Side-chain changes in a minibinder for a putative pre-16S rRNA nuclease

Target sequence: MSRILGVDYGERRIGLALSDPFGIIAKPLTVIDRKKTPDYLSAILETAKEKDVNKIVVGVPFTLKGEHSKQTDIVKNFIDELFTLGKIQIIPIDERLSSVAAERSLQLQGVKTGHEKGRVDETAAAIILQEYLDSQS

Starting binder sequence: NEELVELLRRMIRFFKRYFRRARRARGGGPLAPEDEAFLEVALSPVLDVHQKAFPEEGVPPEQFKRGLRKKLLRQ

Co-folded model of the target and the binder:
């Protein structure tokens, strides 16, 4: 059974999450520090190959009014580059339709959320991926 | 473990068909009490087979049951 990879893209760090083989749960996987790993696109794709991933879910930030921001365009460009290099199906997820923004805000404030404190990036990826899994048949 | 994976696939397919049909029979509303009780007892056997098929996955039981419940009831 193939797995699904969740991605929370940042300009410094990229959070990854991975599904179980039957797509029931998502778990935090790792964080890629772009400063330590300049070729982060290849690192993501090598992880995908190692974990038998056939689909990648990427959170996309929008303004509350649904307009594109500079960050929105940066993430869309990341998606284009990742697909061009790896040819794996990529599903963009509108973060306004997700609880990930509220979760990030609470963790940044130090509030307990039921997720591991201090692992914001891969926790965000797991939230995005879990909500995608929950929406699938 | 190919046999366990196939068993797991068949269990999930059967429970999906059963509970989604039961919900549709009630217009998408809550399950009848007997079907709710059946759903609650169905989650453990599926978890057990999943754990045997993928022992290194280390799925947290309650997280798995919550995800599975949502998956079985999705319209």
């Amino acid at each position: 059974m193939s797995r699904i990879l969740g991605v929370d893209y940042g300009e410094r760090r990229i959070g990854l999450a991975l599904s179980d083989p039957f797509g029931i749960i998502a778990k935090p996987l790792t964080v890629i520090d772009r400063k330590k790993t300049p070729d982060y696109l290849s690192a993501i794709l090598e992880t995908a190959k190692e974990k038998d991933v056939n689909k990648i879910v990427v959170g996309v930030p929008f303004t509350l009014k649904g307009e594109h921001s500079k960050q929105t365009d940066i993430v869309k460009n990341f998606i284009d580059e990742l697909f061009t290099l790896g040819k794996i199906q990529i599903i963009p997820i509108d973060e306004r339709l997700s609880s990930v923004a509220a979760e990030r805000s609470l963790q940044l404030q130090g509030v307990k959320t039921g997720h591991e404190k201090g692992r914001v990036d891969e926790t965000a990826a797991a939230i995005i991926l879990q909500e995608y899994l929950d929406s699938q048949s | 473990n190919e046999e366990l994976v196939e068993l797991l696939r068949r269990m999930i397919r059967f429970f999906k068909r059963y509970f989604r049909r039961a919900r549709r029979a009630r217009g998408g509303g809550p399950l009848a009490p007997e079907d709710e009780a059946f759903l609650e007892v169905a989650l453990s056997p599926v978890l057990d087979v999943h754990q045997k098929a993928f022992p290194e996955e280390g799925v947290p039981p309650e997280q798995f049951k919550r995800g599975l419940r949502k998956k079985l009831l999705r319209q």

The target is a putative pre-16S rRNA nuclease from a Marinimicrobia bacterium, possibly a single domain of it, and the binder is a helical protein of 75 residues. All structures and binding effects described here are computed, and none has been tested by experiment.

The site centers on the target's loop from D20 to I25, which presents the hydrophobic residues P21, F22, I24 and I25. Around it lie the target's basic R3 and K27, a helical stretch including Q130, L133, D134 and S135, and the last residues of the chain, Q136 and S137.

In the starting binder, V5, L8, R9 and I12 of helix 1 gather around the target's F22. H50 in helix 2 meets the target's D20, and the following loop supplies F54, E57 and V59. Helix 3 lies across the target's I24 and I25 and reaches toward its C-terminus. Each variant is made from the running best, initially the starting binder, and compared with it.

Variant 1. The binder bearing G67A is predicted to engage the target more tightly than the starting binder does. Position 67 is in helix 3, where glycine only grazes the target's I24. Alanine adds a methyl group that rests against that side chain, and the binder's K71 gains hydrogen bonds to the backbone of the target's L133 and Q136. The methyl probably fills a small gap, and alanine also suits a helix better than flexible glycine does. This variant becomes the running best.

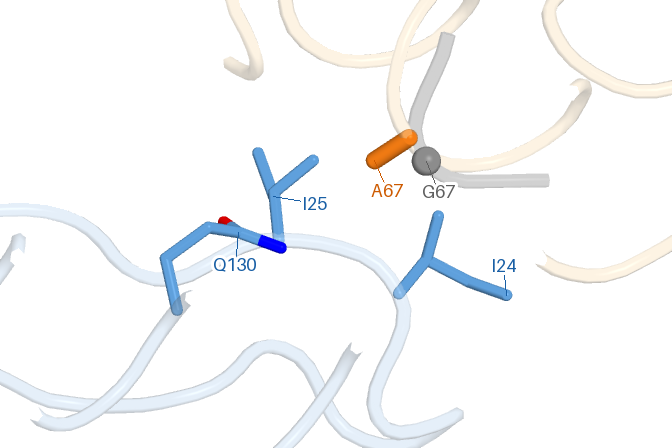
G67A near the target's I24, I25 and Q130, with the old residue in gray, the new one in orange and target residues in blue. Throughout, dashed lines are the polar contacts of just the one model drawn; the text follows the consensus of the predictions, so the two can differ.

Variant 2. Per the model, V59L together with K70G probably lowers affinity for the target. In the binder's loop, leucine at 59 touches the target's I25 just as valine does. In helix 3, glycine at 70 gives up lysine's salt bridge to the target's D134, and the binder's R74 shifts its backbone hydrogen bond from the target's S135 to D134. Losing a charge pair while placing glycine in a helix is the likelier cause, though the changes are not tested separately. Neither is kept.

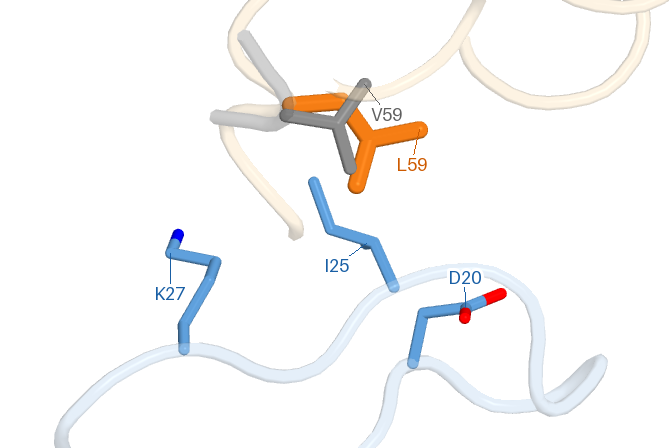
V59L with the target's D20, I25 and K27.

Variant 3. The pair I12M and Q63A is predicted to favor binding to the target. Isoleucine at 12 in helix 1 contacts only the target's F22, whereas the longer, unbranched methionine reaches both F22 and I24. In helix 3, alanine at 63 gives up glutamine's hydrogen bond to the backbone of the target's A26 and most of its contact with I25. Methionine's wider hydrophobic reach may outweigh those losses, or alanine may help by steadying the helix. Both changes pass into the running best.

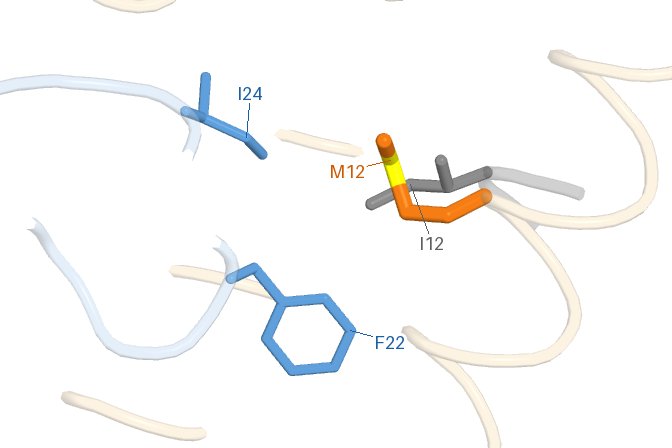
I12M with the target's F22 and I24.

Variant 4. Introducing E57R and A67L into the binder sharply decreases its predicted affinity. In the running best, the loop residue E57 forms a salt bridge with the target's R3, lies against D20 and P21, and makes a backbone hydrogen bond with K27, while the binder's A67 sits on the target's I24. The variant cannot be placed reliably on the target, so its contacts are unknown. Arginine would face a like charge in R3, and leucine may be too large for the space at 67. Both are discarded.

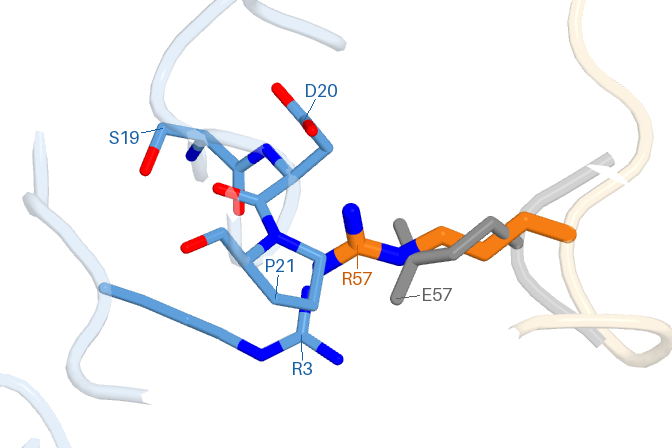
E57R, laid onto the earlier design's pose, with the target's R3, S19, D20 and P21.

Variant 5. The computed effect of H50F on binding is strongly negative. Histidine in helix 2 both touches the target's D20 and hydrogen bonds to it. Phenylalanine keeps the touch but has no polar group to offer, which probably leaves the carboxylate partly covered and without a partner. The binder's M12 also loses the target's I24, and its F64 loses I25, suggesting that the disturbance spreads. Histidine stays.

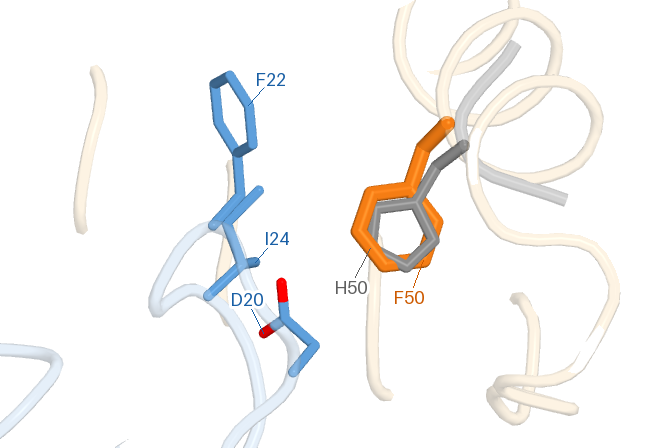
H50F with the target's D20, F22 and I24.

Variant 6. The binder bearing A32S and E57D is expected to engage the target more tightly than the running best does. Loop position 32 has no lasting contact with the target as either alanine or serine. At 57, aspartate retains the salt bridge to the target's R3 but drops glutamate's contacts with D20, P21 and K27. The contacts alone do not explain the gain. A shorter acid may hold the charge pair with less flexibility to lose, though serine could also contribute indirectly. Both changes are carried forward.

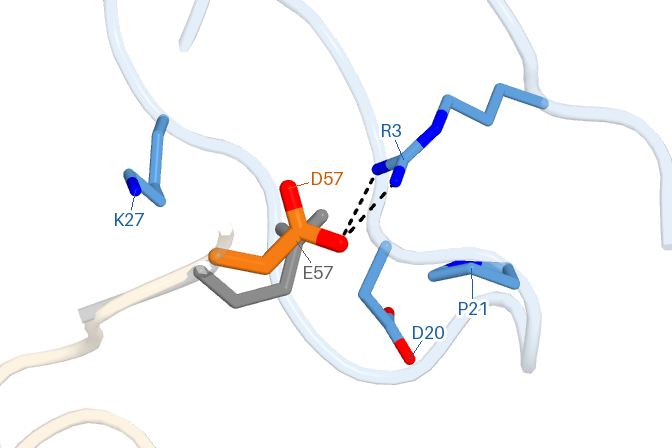
E57D with the target's R3, D20, P21 and K27.

Variant 7. Per the model, F54V probably lowers affinity by a large margin. F54, in the binder's loop, lies against the target's P21 and F22. Valine still reaches both, but the binder's R9 loses its contact with F22. An aromatic ring offers a broad face to proline and phenylalanine, and a small branched side chain presumably covers much less of them. Touching the same residues does not mean fitting them equally well. F54 is retained.

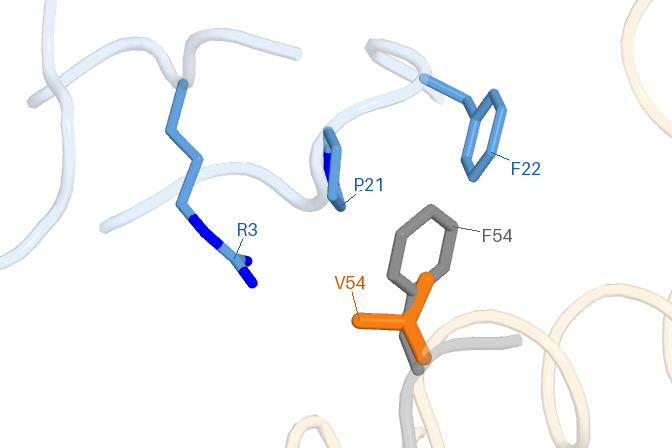
F54V with the target's R3, P21 and F22.

Variant 8. The combination of M12I and A63Q is predicted to disfavor binding. It restores the starting residues at both positions. Isoleucine again contacts the target's F22 without reaching I24, while glutamine regains contact with I25 but not its former hydrogen bond. The result agrees with variant 3 and supports M12 and A63 as a pair, still without separating their contributions. The running best keeps both.

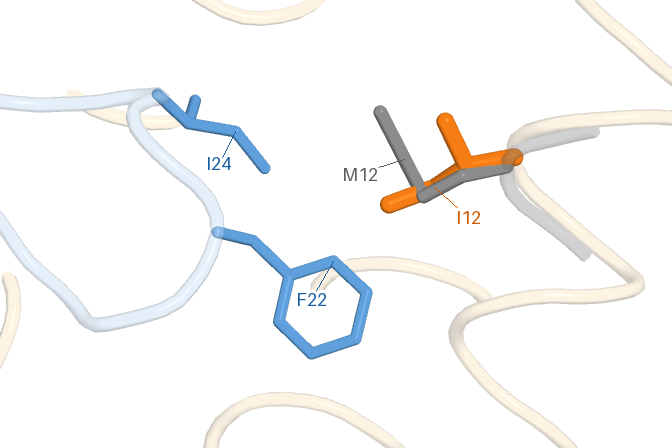
M12I with the target's F22 and I24.

Variant 9. Introducing R9Q leaves the binder's predicted affinity essentially unchanged. Arginine and glutamine at this helix 1 position both lie against the target's F22. The contact therefore seems to depend on the carbon stem they share more than on a positive charge. With no clear gain, R9 stays.

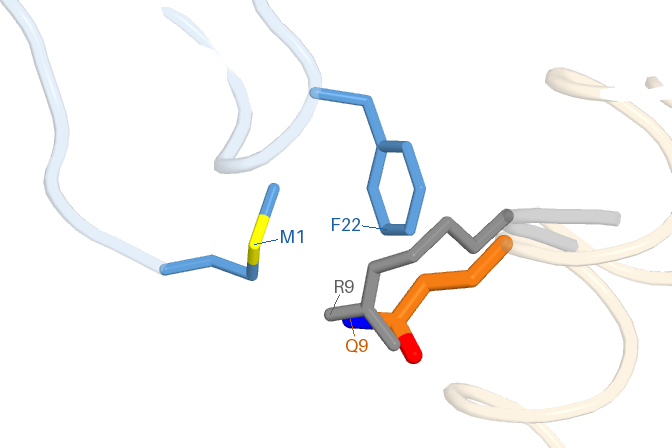
R9Q with the target's M1 and F22.

Variant 10. The modeled effect of F54A with F64V is strongly negative. In the running best, F54 covers the target's P21 and F22, while F64 in helix 3 covers I24 and I25. With both rings gone, the model finds no convincing bound arrangement. Shrinking these residues plausibly strips cover from both ends of the target's hydrophobic loop, although their shares of the loss are unknown. Neither change is adopted.

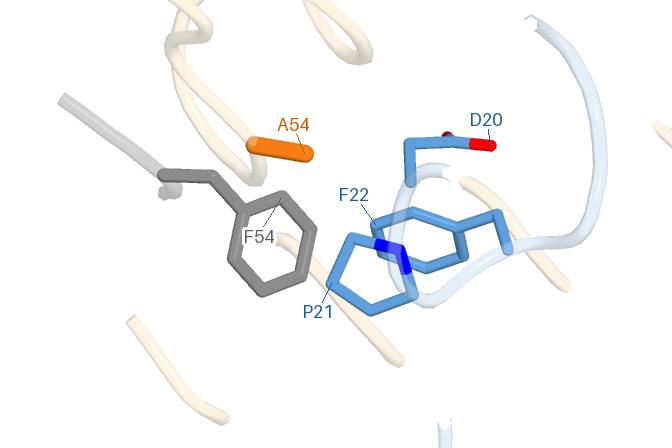
F54A with the target's D20, P21 and F22.

Variant 11. The binder bearing F64K is predicted to engage the target far less tightly than the running best does. The ring that rests on the target's I24 and I25 gives way to a flexible, charged side chain, and the binder's placement becomes uncertain. Isoleucines offer nothing to compensate a buried charge. As a lone change, this points to a need for hydrophobic character at 64, and phenylalanine remains.

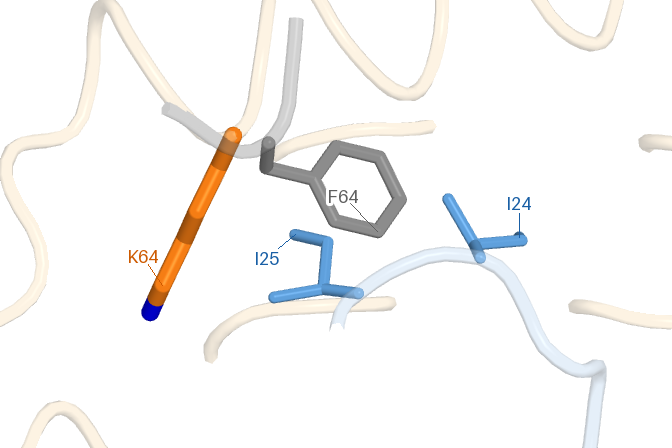
F64K with the target's I24 and I25.

Variant 12. Per the model, M12W with D57V probably lowers affinity greatly. Tryptophan contacts the target's F22 and I24, as methionine does. Valine lies against the target's D20 and P21 and makes a backbone hydrogen bond with K27, but cannot form the salt bridge to R3. The binder's V5 picks up the target's M1, while its K71 loses a hydrogen bond to the backbone of G23. The missing charge pair, crowding by tryptophan, or both could be responsible. The running best stands.

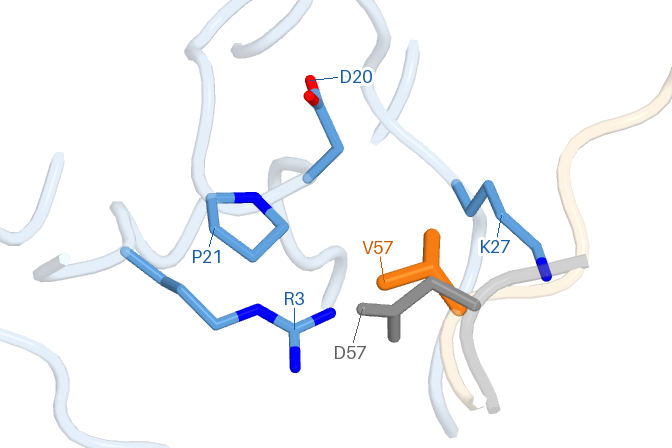
D57V with the target's R3, D20, P21 and K27.

Variant 13. Together, K16L and D57Y are predicted to disfavor binding strongly. K16 in helix 1 only brushes the target's S137, and leucine makes no persistent contact. Tyrosine at 57 spreads across the target's R3, L18, S19, D20, I25 and K27, hydrogen bonding to R3 and to the backbone of S19. However, the salt bridge is gone, and the binder's K71 loses its hydrogen bonds to the target's L133 and Q136. Wider contact apparently fails to repay these losses, though K16L may share the blame. Both changes are dropped.

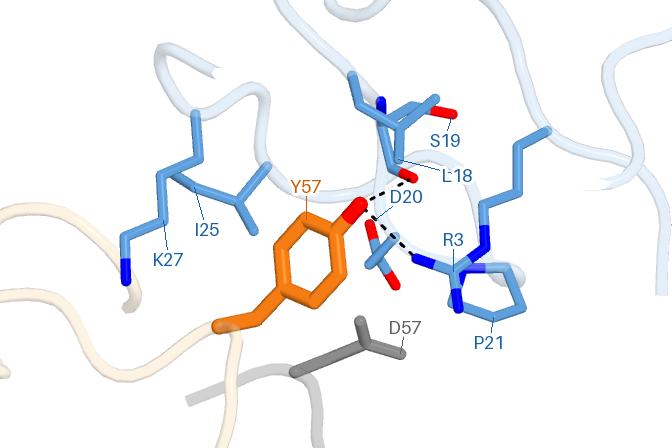
D57Y with the target's R3, L18, S19, D20, I25 and K27.

Variant 14. Introducing R20F and F64V markedly decreases the binder's expected affinity. The binder's R20, in helix 1, has only a glancing contact with the target's S137, whereas F64 lies on I24 and I25. No dependable complex emerges for the variant. Given the effect of F64K, losing the ring at 64 is the more plausible cause, but valine is never tested there alone. Neither change is kept.

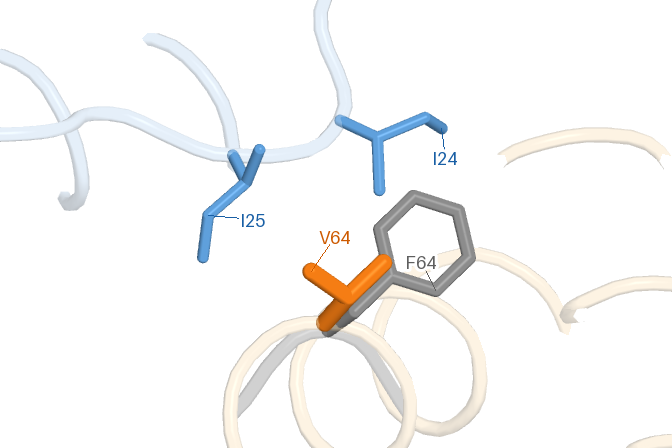
F64V with the target's I24 and I25.

Variant 15. The predicted effect of D57K with K70R is strongly negative. In the running best, D57 pairs with the target's R3 and K70 with the target's D134. The variant's binding geometry is too uncertain to read. Arginine at 70 preserves the charge, while lysine at 57 reverses it beside R3 and K27, so repulsion there is the likelier explanation. D57 and K70 remain.

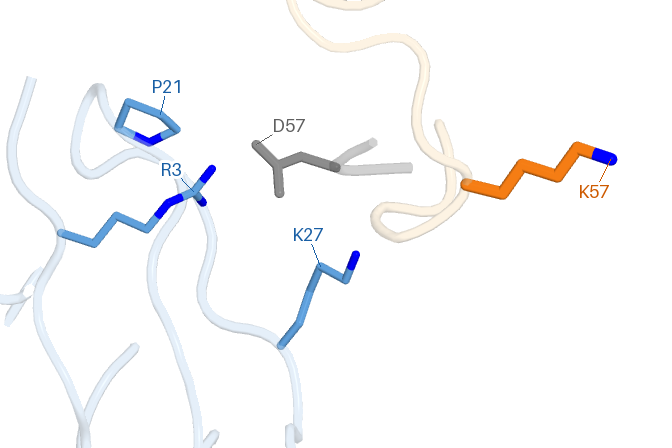
D57K, laid onto the earlier design's pose, with the target's R3, P21 and K27.

Variant 16. The binder bearing A67L is modeled to engage the target much less tightly than the running best does. Alanine sits on the target's I24, but leucine contacts I25 and Q130 instead. The space seems to fit a methyl group, with a larger side chain forced to point elsewhere. This also suggests that A67L could have been enough to cause the loss in variant 4. Alanine stays.

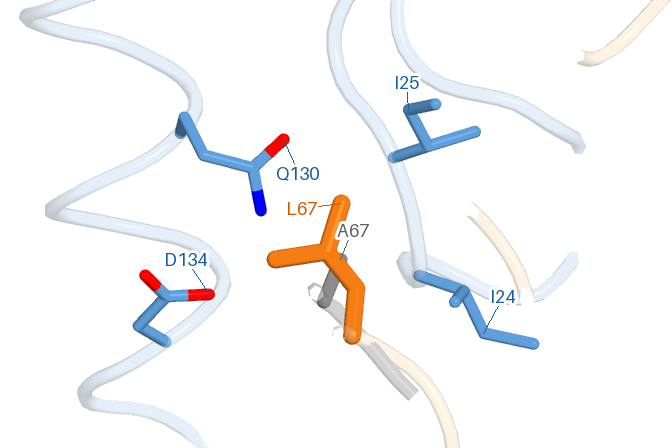
A67L with the target's I24, I25, Q130 and D134.

Variant 17. Per the model, L8F with A63K probably lowers affinity substantially. L8 in helix 1 rests against the target's F22, and A63 in helix 3 just skims I25. The variant settles into no trustworthy position on the target. A ring at 8 might crowd F22, and lysine at 63 would put a charge near hydrophobic I25, but neither explanation can be checked from contacts. Both changes are set aside.

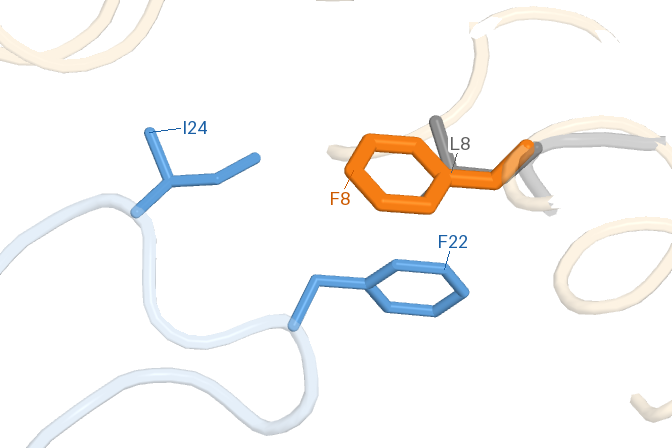
L8F, laid onto the earlier design's pose, with the target's F22 and I24.

The best design overall is variant 6, which carries I12M, A32S, E57D, Q63A and G67A. It is predicted to bind far better than the starting binder, and its interface is modeled with confidence.

Final binder sequence: NEELVELLRRMMRFFKRYFRRARRARGGGPLSPEDEAFLEVALSPVLDVHQKAFPEDGVPPEAFKRALRKKLLRQ

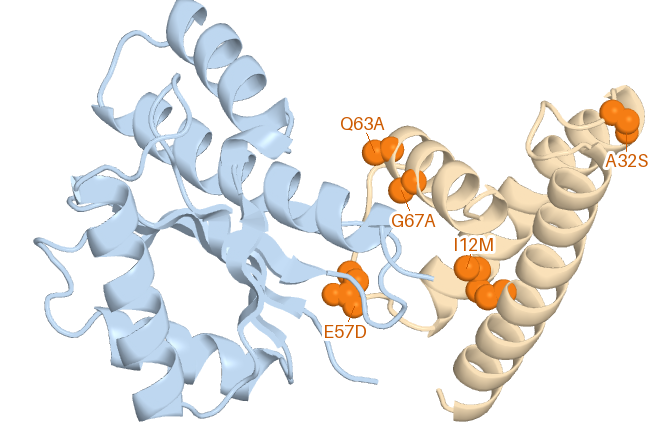
The whole final complex, with the target in pale blue, the binder in pale orange and side chains that differ from the start as orange spheres.

The predictions favor a binder that closely wraps the target's hydrophobic loop. On the binder, that means an aromatic ring at 54 for the target's P21 and F22, another at 64 for I24 and I25, and a small alanine at 67 against I24. Methionine at 12, spanning F22 and I24, is favored in combination with alanine at 63. The binder's V5, L8, R9, V59 and L68 complete the cover, with glutamine tolerated at 9.

Around that patch, the predictions favor matched polar partners: a hydrogen-bonding histidine at 50 for the target's D20, an acid at 57 for R3 (aspartate in the best design), and lysine at 70 for D134. The binder's K71 and R74 hold the backbone near the target's C-terminus. The changes to avoid are shrinking the ring at 54, placing a charge at 64, enlarging 67 to leucine and making 50 nonpolar. Removing the charge at 57 or 70 also appears unfavorable, although that evidence comes only from paired changes.